# An antibody Fv against a KTSC domain-containing protein

The target was a KTSC domain-containing protein from Nocardiaceae.

Target sequence: MNLIPIPQSTNVLAAGYEPTTSTLVVEFHKNRRYSYADVPIALFHELTDGHPHPWTRTGPRIKAHVATPIH

Starting Fv, with VH and VL each numbered sequentially: VH: EVQLVESGGGLVQPKGSLKLSCAASGFTFSDYYMNWVRQAPGKGLEWVARIFNKKLNYATYYADSVKDRFTISRDDSQSMLYLQMNNLKTEDTAMYYCVRDNYTFGRGNYPLYLAYWGQGTLVTVSA VL: DIQMTQSTSSLSASLGDRVTISCRASQDISKYLNWYQQKPDGTVKVLIYYASNLDSGVPSRFSGSGSGTDYSLTISNLEQEDIATYFCQQFYGSRLTFGGGTKLEIK

Here is the predicted structure of the unmutated complex.
């Protein structure tokens, strides 16, 4: 899975998406990664589109999905 | 200027095969998702297939009506989009459009919609 | 797949009228919906993106609204150039779907 850098975010380093499983992976600072289940690709696009404050805009909607810590 | 020029349409018998091409110019082709959209005579628009860019590993998706019969592909070095159509049916008769998605990662305020449409190439499947 | 239903396939109205075209999704699509206009010559352009945002160069008499499963396109002060077929289209998932279209005619 390719992670797309999100340099305008203070909370998120990068994000990736697996279209086959609708799985979003978000990399936070301090090597924290989470996978989020059943995320629509449109929400991944909002997170990665380059708009300011990407986690503020999308984070509450992403966190509504089942999250699993990954190593 | 963005240009999308489809070719390869024509008359073909049921169960036949045809390969459509789309030549792209005026933009960095490899940055964009690409689509095929079709319209049967007198009918509405039907999305057929999508191919993502390298950042999404060129993942492909198909409408259920064409899955396992059609294959979308791209050649980023030549700025070409393709649609291989196998086991054609009369209901595949339509104008086929090459369509560029507007979205690019990290570019800000590029909403996700089908922005640029070619003129289309006609596929007629008739016994 | 997410089905998009435009229950009205054809609509006739007078110049200057206000018309509303409806679109319903088979599931919540979170405003990930666009509206397209297809002119009689076959050319297609986007009018509204993300349910309610007017695309550049589109007249302000067009507007979009809705959320969840129910969306609408409104054309106020109808003009002759608005003779076209209007399609909604969801972009929630990796597969795209269009509504069946609503053909608008001026009587």
């Amino acid at each position: 899975m390719n992670l797309i850098p999100i340099p305008q975010s203070t909370n998120v380093l990068a994000a990736g998406y697996e279209p086959t499983t609708s799985t979003l992976v978000v990399e936070f600072h301090k090597n924290r990664r989470y996978s989020y289940a059943d995320v629509p690709i449109a929400l991944f696009h909002e997170l990665t589109d380059g708009h300011p404050h990407p986690w503020t805009r999308t984070g509450p909607r992403i966190k509504a999905h089942v999250a699993t810590p990954i190593h | 200027e963005v240009q999308l020029v489809e070719s390869g349409g024509g008359l073909v018998q049921p169960k036949g095969s045809l390969k459509l091409s789309c030549a792209a110019s005026g933009f960095t082709f490899s940055d964009y998702y690409m689509n095929w959209v079709r319209q049967a005579p007198g009918k509405g628009l039907e999305w057929v297939a999508r191919i993502f860019n390298k950042k999404l590993n060129y993942a492909t998706y198909y409408a259920d009506s064409v899955k396992d019969r059609f294959t979308i592909s791209r050649d980023d070095s030549q700025s070409m989009l393709y649609l291989q159509m196998n086991n054609l049916k009369t209901e595949d008769t339509a104008m086929y459009y090459c369509v560029r998605d507007n979205y690019t990662f990290g570019r800000g305020n590029y909403p996700l919609y089908l922005a640029y449409w070619g003129q289309g190439t006609l596929v007629t499947v008739s016994a | 797949d997410i089905q998009m239903t435009q229950s009205t396939s054809s609509l006739s109205a007078s110049l200057g009228d206000r018309v509303t075209i409806s679109c319903r999704a088979s599931q919540d699509i979170s405003k990930y919906l666009n509206w397209y206009q297809q002119k009689p010559d076959g050319t297609v352009k986007v009018l509204i993106y993300y349910a309610s945002n007017l695309d550049s160069g589109v007249p302000s008499r067009f507007s979009g609204s809705g959320s969840g499963t129910d969306y609408s396109l409104t054309i106020s002060n109808l003009e002759q150039e608005d003779i076209a077929t209007y399609f909604c289209q969801q972009f929630y998932g990796s597969r795209l779907t269009f509504g069946g279209g609503t053909k608008l005619e001026i009587k």

All structures and binding outcomes described here came from prediction rather than from experiment.

## CDR-H3 along the target surface

In step 1, VH Y103→F was predicted to be beneficial, and it became the incumbent. The tyrosine had packed against target H45 and D49 and hydrogen-bonded to T48 and to the backbone of H45, T48 and D49. Phenylalanine kept the packing and gave up those bonds. A hydroxyl must shed water to enter an interface, so perhaps its bonds had not repaid that cost.

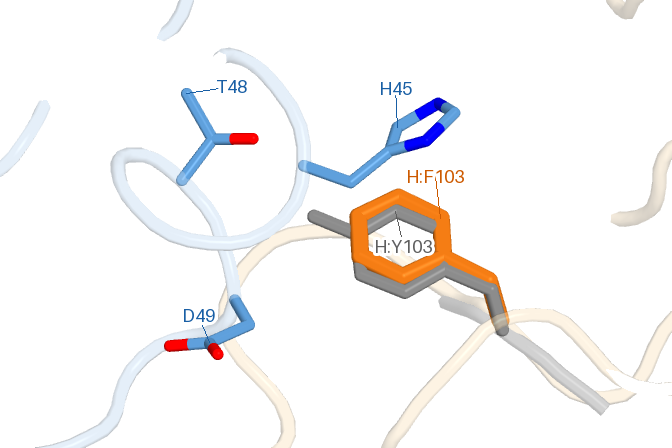
VH Y103→F beside target H45, T48 and D49, with the old side chain in gray, the new one in orange and target residues in blue. Only one of the repeated predictions is pictured each time, with dashes for its possible hydrogen bonds; the text follows the consensus of the predictions, so the two can differ.

Step 2, VH G108→A, was predicted to be neutral and was not kept. Both residues made a backbone-to-backbone hydrogen bond with target D49. Alanine traded glycine's backbone bond to target H51 for packing against that histidine, apparently an even exchange.

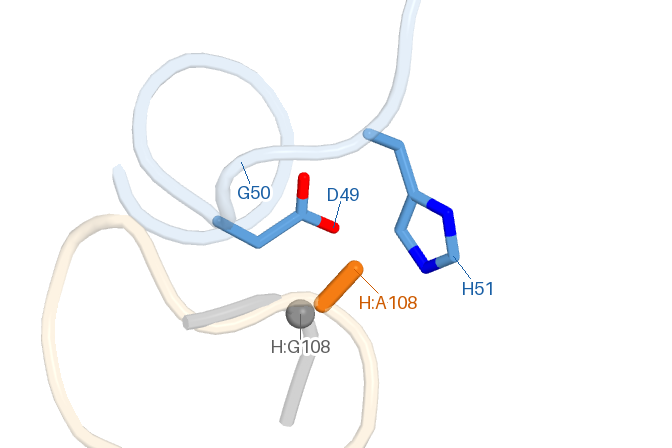
VH G108→A with target D49, G50 and H51.

VH F105→M, in step 3, scored far below the incumbent. The phenylalanine had lain against target I4, F44 and T48. Methionine reached I4 and F44 but not T48, and the bond from VH G108 to target H51 also disappeared. A broad, rigid ring probably filled this largely nonpolar patch better than a flexible chain could.

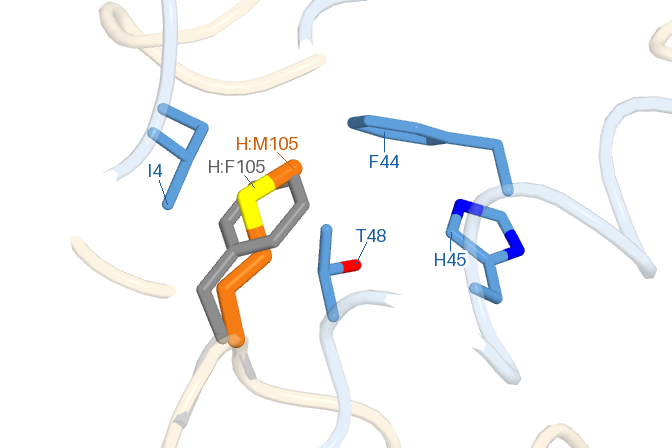
VH F105→M among target I4, F44, H45 and T48.

## CDR-H2 and CDR-H3

Step 4 introduced VH F52→L, which was predicted to weaken binding. Phenylalanine had packed on target I41, whereas leucine only grazed I41 and P19. Hydrogen bonds were also lost from VH N57 to target N2 and between the backbones of VL Y92 and target I41. The ring may therefore have helped to seat both chains.

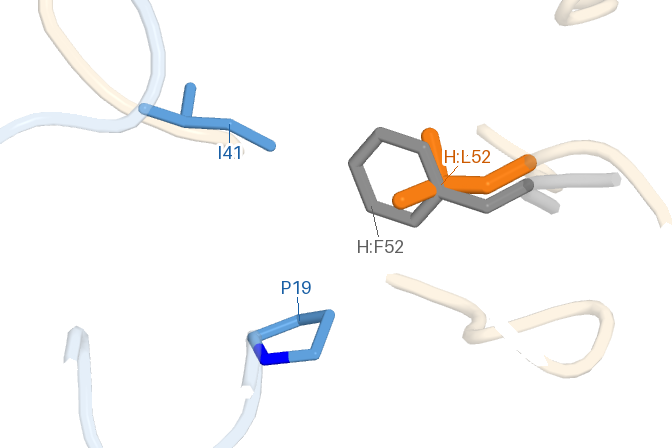
VH F52→L near target P19 and I41.

In step 5, the calculation favored VH L112→I, which joined VH F103 in the incumbent. Leucine had packed against target H45, and isoleucine made only slight contact with it. The contacts did not explain the gain, though they suggested that close hydrophobic packing was unnecessary here.

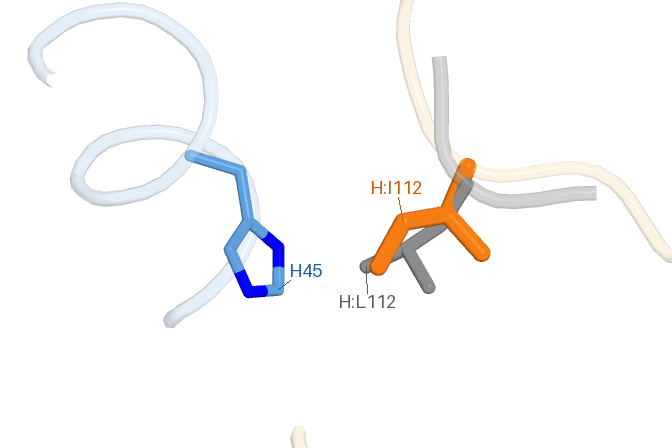
VH L112→I next to target H45.

Step 6 tried VH G108→A on the new incumbent, and it again scored about level, so it was left out. Alanine kept the backbone bond to target D49 and packed on G50 and H51, but the backbone bonds to H51 from VH positions 108 and 109 were lost. Added packing again seemed to offset lost hydrogen bonding.

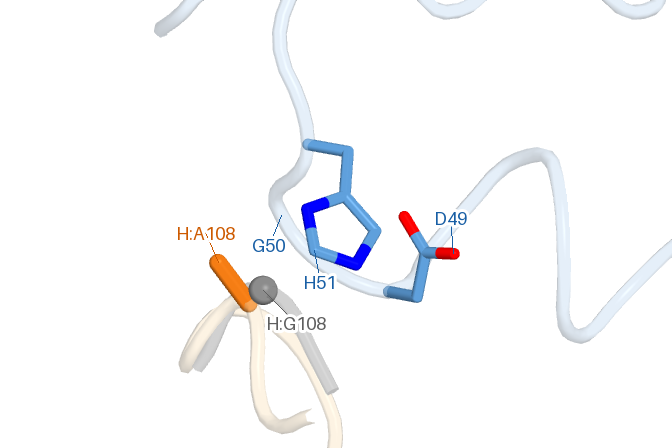
VH G108→A against target D49, G50 and H51.

Step 7 combined VH K55→N, F103→P and Y110→F, and the set was predicted to be deleterious. VH N55 preserved the lysine's backbone bond to target N2 and its packing on I4. VH P103 lost the ring's packing on target H45 and D49, and VH F110 only brushed D49 and H51, where tyrosine had packed on H51. Elsewhere, VH L56 gained contact with target Y17, while VH N109 lost its bond to H51. Proline was a plausible culprit, since it removed a ring and restricted the backbone, but no mutation was tested alone.

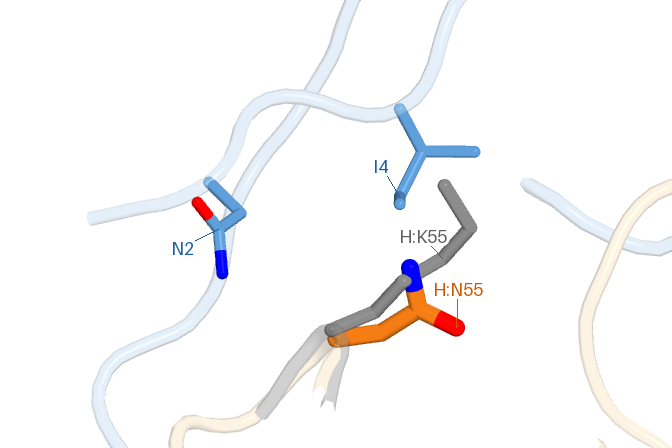
VH K55→N with target N2 and I4.

## CDR-H1 and the CDR3 loops

In step 8, VH Y33→S was strongly disfavored by the calculation. The tyrosine had both packed against target H45 and hydrogen-bonded to it. Serine offered a hydroxyl too, but was presumably too short to deliver it, and held no stable contact with the target. Backbone bonds from VH K54 to target N2 and from VH N109 to target H51 also went, while VH A59 gained packing on target P19.

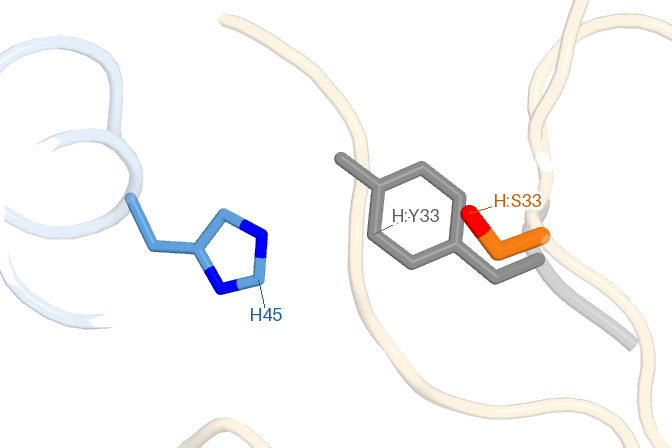
VH Y33→S beside target H45.

VL S94→D, in step 9, scored below the incumbent. Serine had scarcely reached target P19 and I41, and aspartate packed on both. VH F52 and A59 also gained contact with P19, although VH N109 lost its bond to target H51. The likely cost was a carboxylate pressed against nonpolar side chains that could not replace its water.

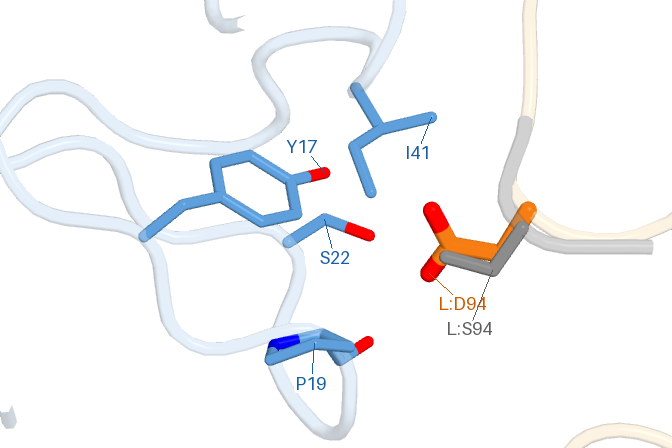
VL S94→D near target Y17, P19, S22 and I41.

Step 10, VH G106→Y, was predicted to weaken binding. Tyrosine retained glycine's backbone-to-backbone bond with target T48, added packing on I4 and P5, and hydrogen-bonded to the P5 backbone. These gains did not account for the result. Possibly the loop needed a backbone shape that glycine adopts more easily than other residues.

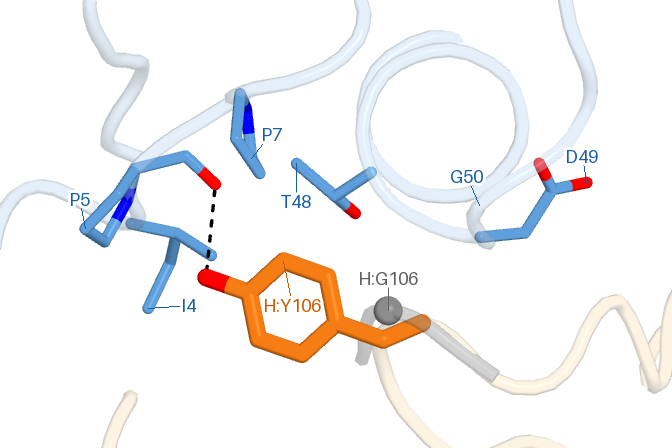
VH G106→Y with target I4, P5, P7, T48, D49 and G50.

In step 11, VH Y33→T scored far below the incumbent. Like serine, threonine lost both the packing and the hydrogen bond at target H45. VH K55 and N109 lost their backbone bonds to target N2 and H51, respectively, and VH A59 again settled against target P19. Taken together, the two replacements implied that a hydroxyl was not enough without the reach and surface of the ring.

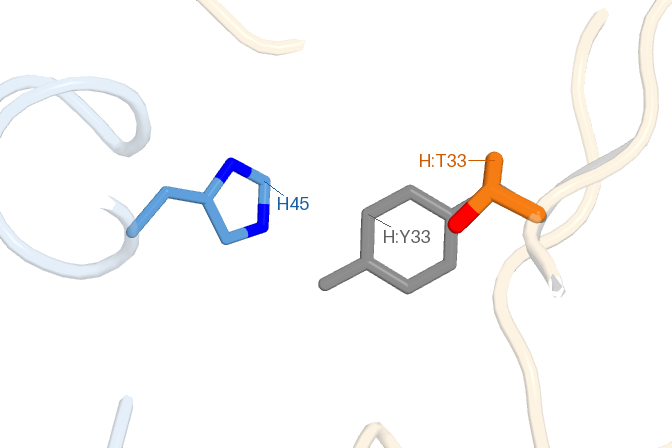
VH Y33→T beside target H45.

## The VL loops and CDR-H3

Step 12 made VL Y32→F, which was predicted to be strongly deleterious. Tyrosine had packed on target A42 and E46 and hydrogen-bonded to E46 and R61. Phenylalanine packed on A42 and L43 but made neither bond, and VH N109 lost its bond to target H51. The same chemical change had been favored in step 1. Here the hydroxyl served charged side chains, which probably had greater need of a polar partner.

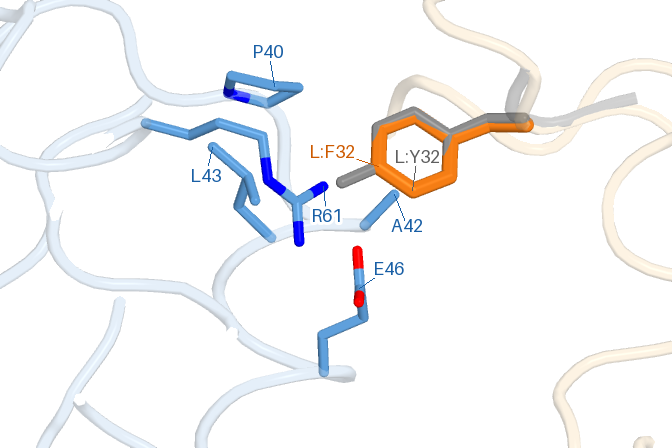
VL Y32→F among target P40, A42, L43, E46 and R61.

Step 13 brought together VH G108→A, N109→Y and I112→D. The combination was predicted to strengthen binding and became the incumbent. VH A108 kept the backbone bond to target D49 and packed on G50 and H51, and VH Y109 also packed on H51, in place of the backbone bonds both positions had made to it. VH D112 hydrogen-bonded to target H45, which isoleucine had hardly reached. A histidine can accept both ring packing and a carboxylate partner, so either change was chemically reasonable. Alanine alone had been neutral, which pointed to the other mutations or to cooperation among them, without settling the credit.

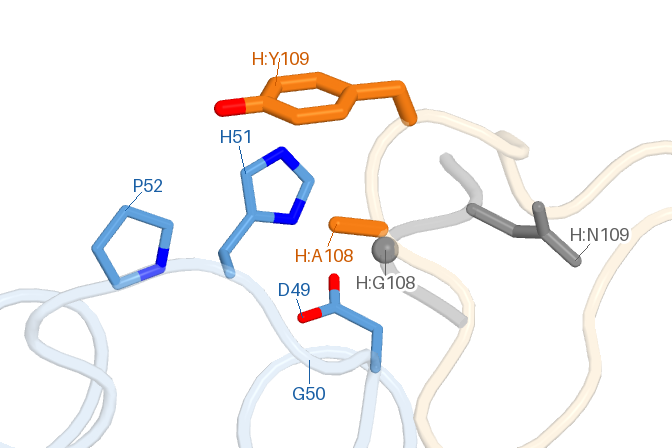
VH G108→A and N109→Y with target D49, G50, H51 and P52.

In step 14, VL S94→T was predicted to be neutral and was not adopted. Threonine turned serine's marginal contact with target P19 and I41 into packing, and VH Y61 gained a hydrogen bond to target T20. Aspartate had packed on the same residues, so its penalty in step 9 more likely reflected charge than size.

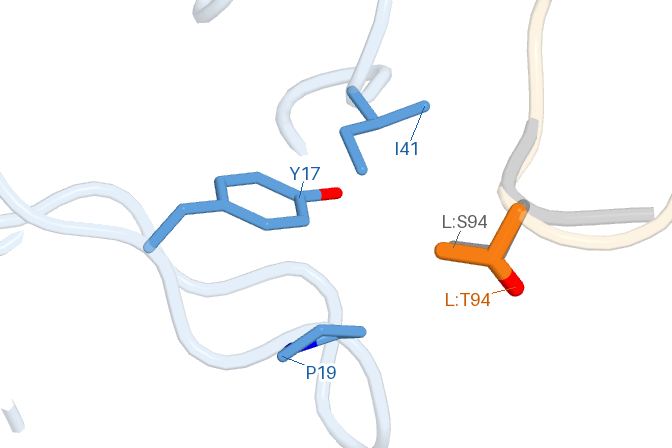
VL S94→T near target Y17, P19 and I41.

VL Y32→M, in step 15, was heavily disfavored by the calculation. Methionine kept the packing on target P40, A42 and L43 but lost all contact with E46 and R61. VL Y50 picked up packing and a hydrogen bond at E46, while VL Y92 lost its backbone bond to target A42 and VH A108 lost contact with target G50. As with phenylalanine, nonpolar packing apparently could not stand in for the hydroxyl.

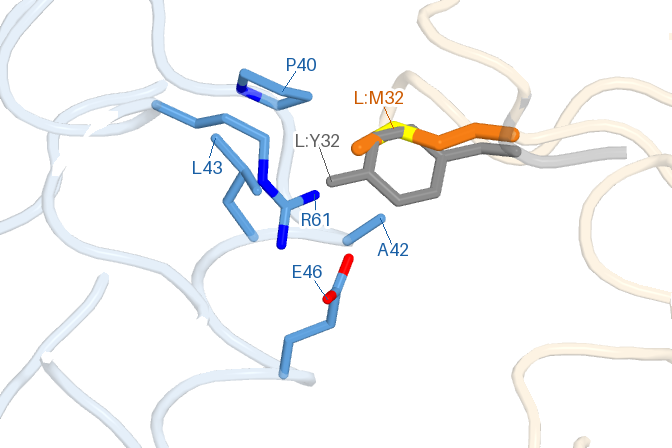
VL Y32→M among target P40, A42, L43, E46 and R61.

## The interface as a whole

The best design was the incumbent from step 13, which differed from the start by VH Y103→F, G108→A, N109→Y and L112→D. It scored far above the starting Fv, and its interface was predicted with confidence.

Final sequence: VH: EVQLVESGGGLVQPKGSLKLSCAASGFTFSDYYMNWVRQAPGKGLEWVARIFNKKLNYATYYADSVKDRFTISRDDSQSMLYLQMNNLKTEDTAMYYCVRDNFTFGRAYYPDYLAYWGQGTLVTVSA VL: DIQMTQSTSSLSASLGDRVTISCRASQDISKYLNWYQQKPDGTVKVLIYYASNLDSGVPSRFSGSGSGTDYSLTISNLEQEDIATYFCQQFYGSRLTFGGGTKLEIK

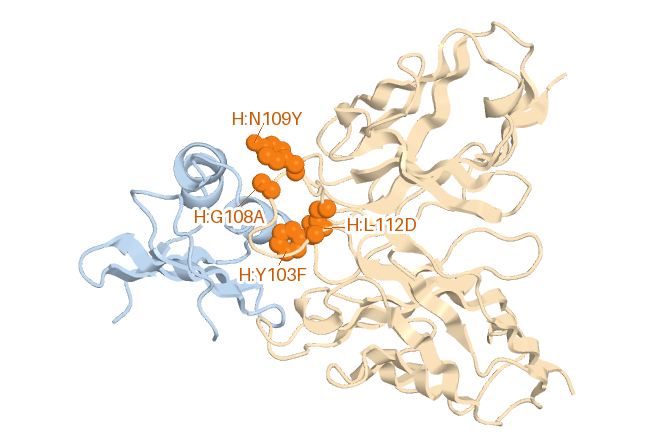
The final complex, with the target in pale blue, the Fv in pale orange and side chains that differ from the start as orange spheres.

The predictions favored aromatic side chains at the main contact points. Tyrosine was preferred at VH 33, facing target H45, and at VL 32, bridging target E46 and R61. Phenylalanine was preferred at VH 105, on target I4, F44 and T48, at VH 52, on target P19 and I41, and at VH 103, on target H45 and D49.

They also favored a CDR-H3 whose backbone paired with target T48 and D49, with glycine at VH 106. VH A108 and Y109 against target H51, with VH D112 bonded to H45, were favored as a set.

The changes to avoid, by these calculations, were replacing the rings at VH 33, 52 or 105 with small or aliphatic side chains, removing the VL Y32 hydroxyl, adding bulk at VH 106, and placing a negative charge at VL 94, where serine or threonine sufficed.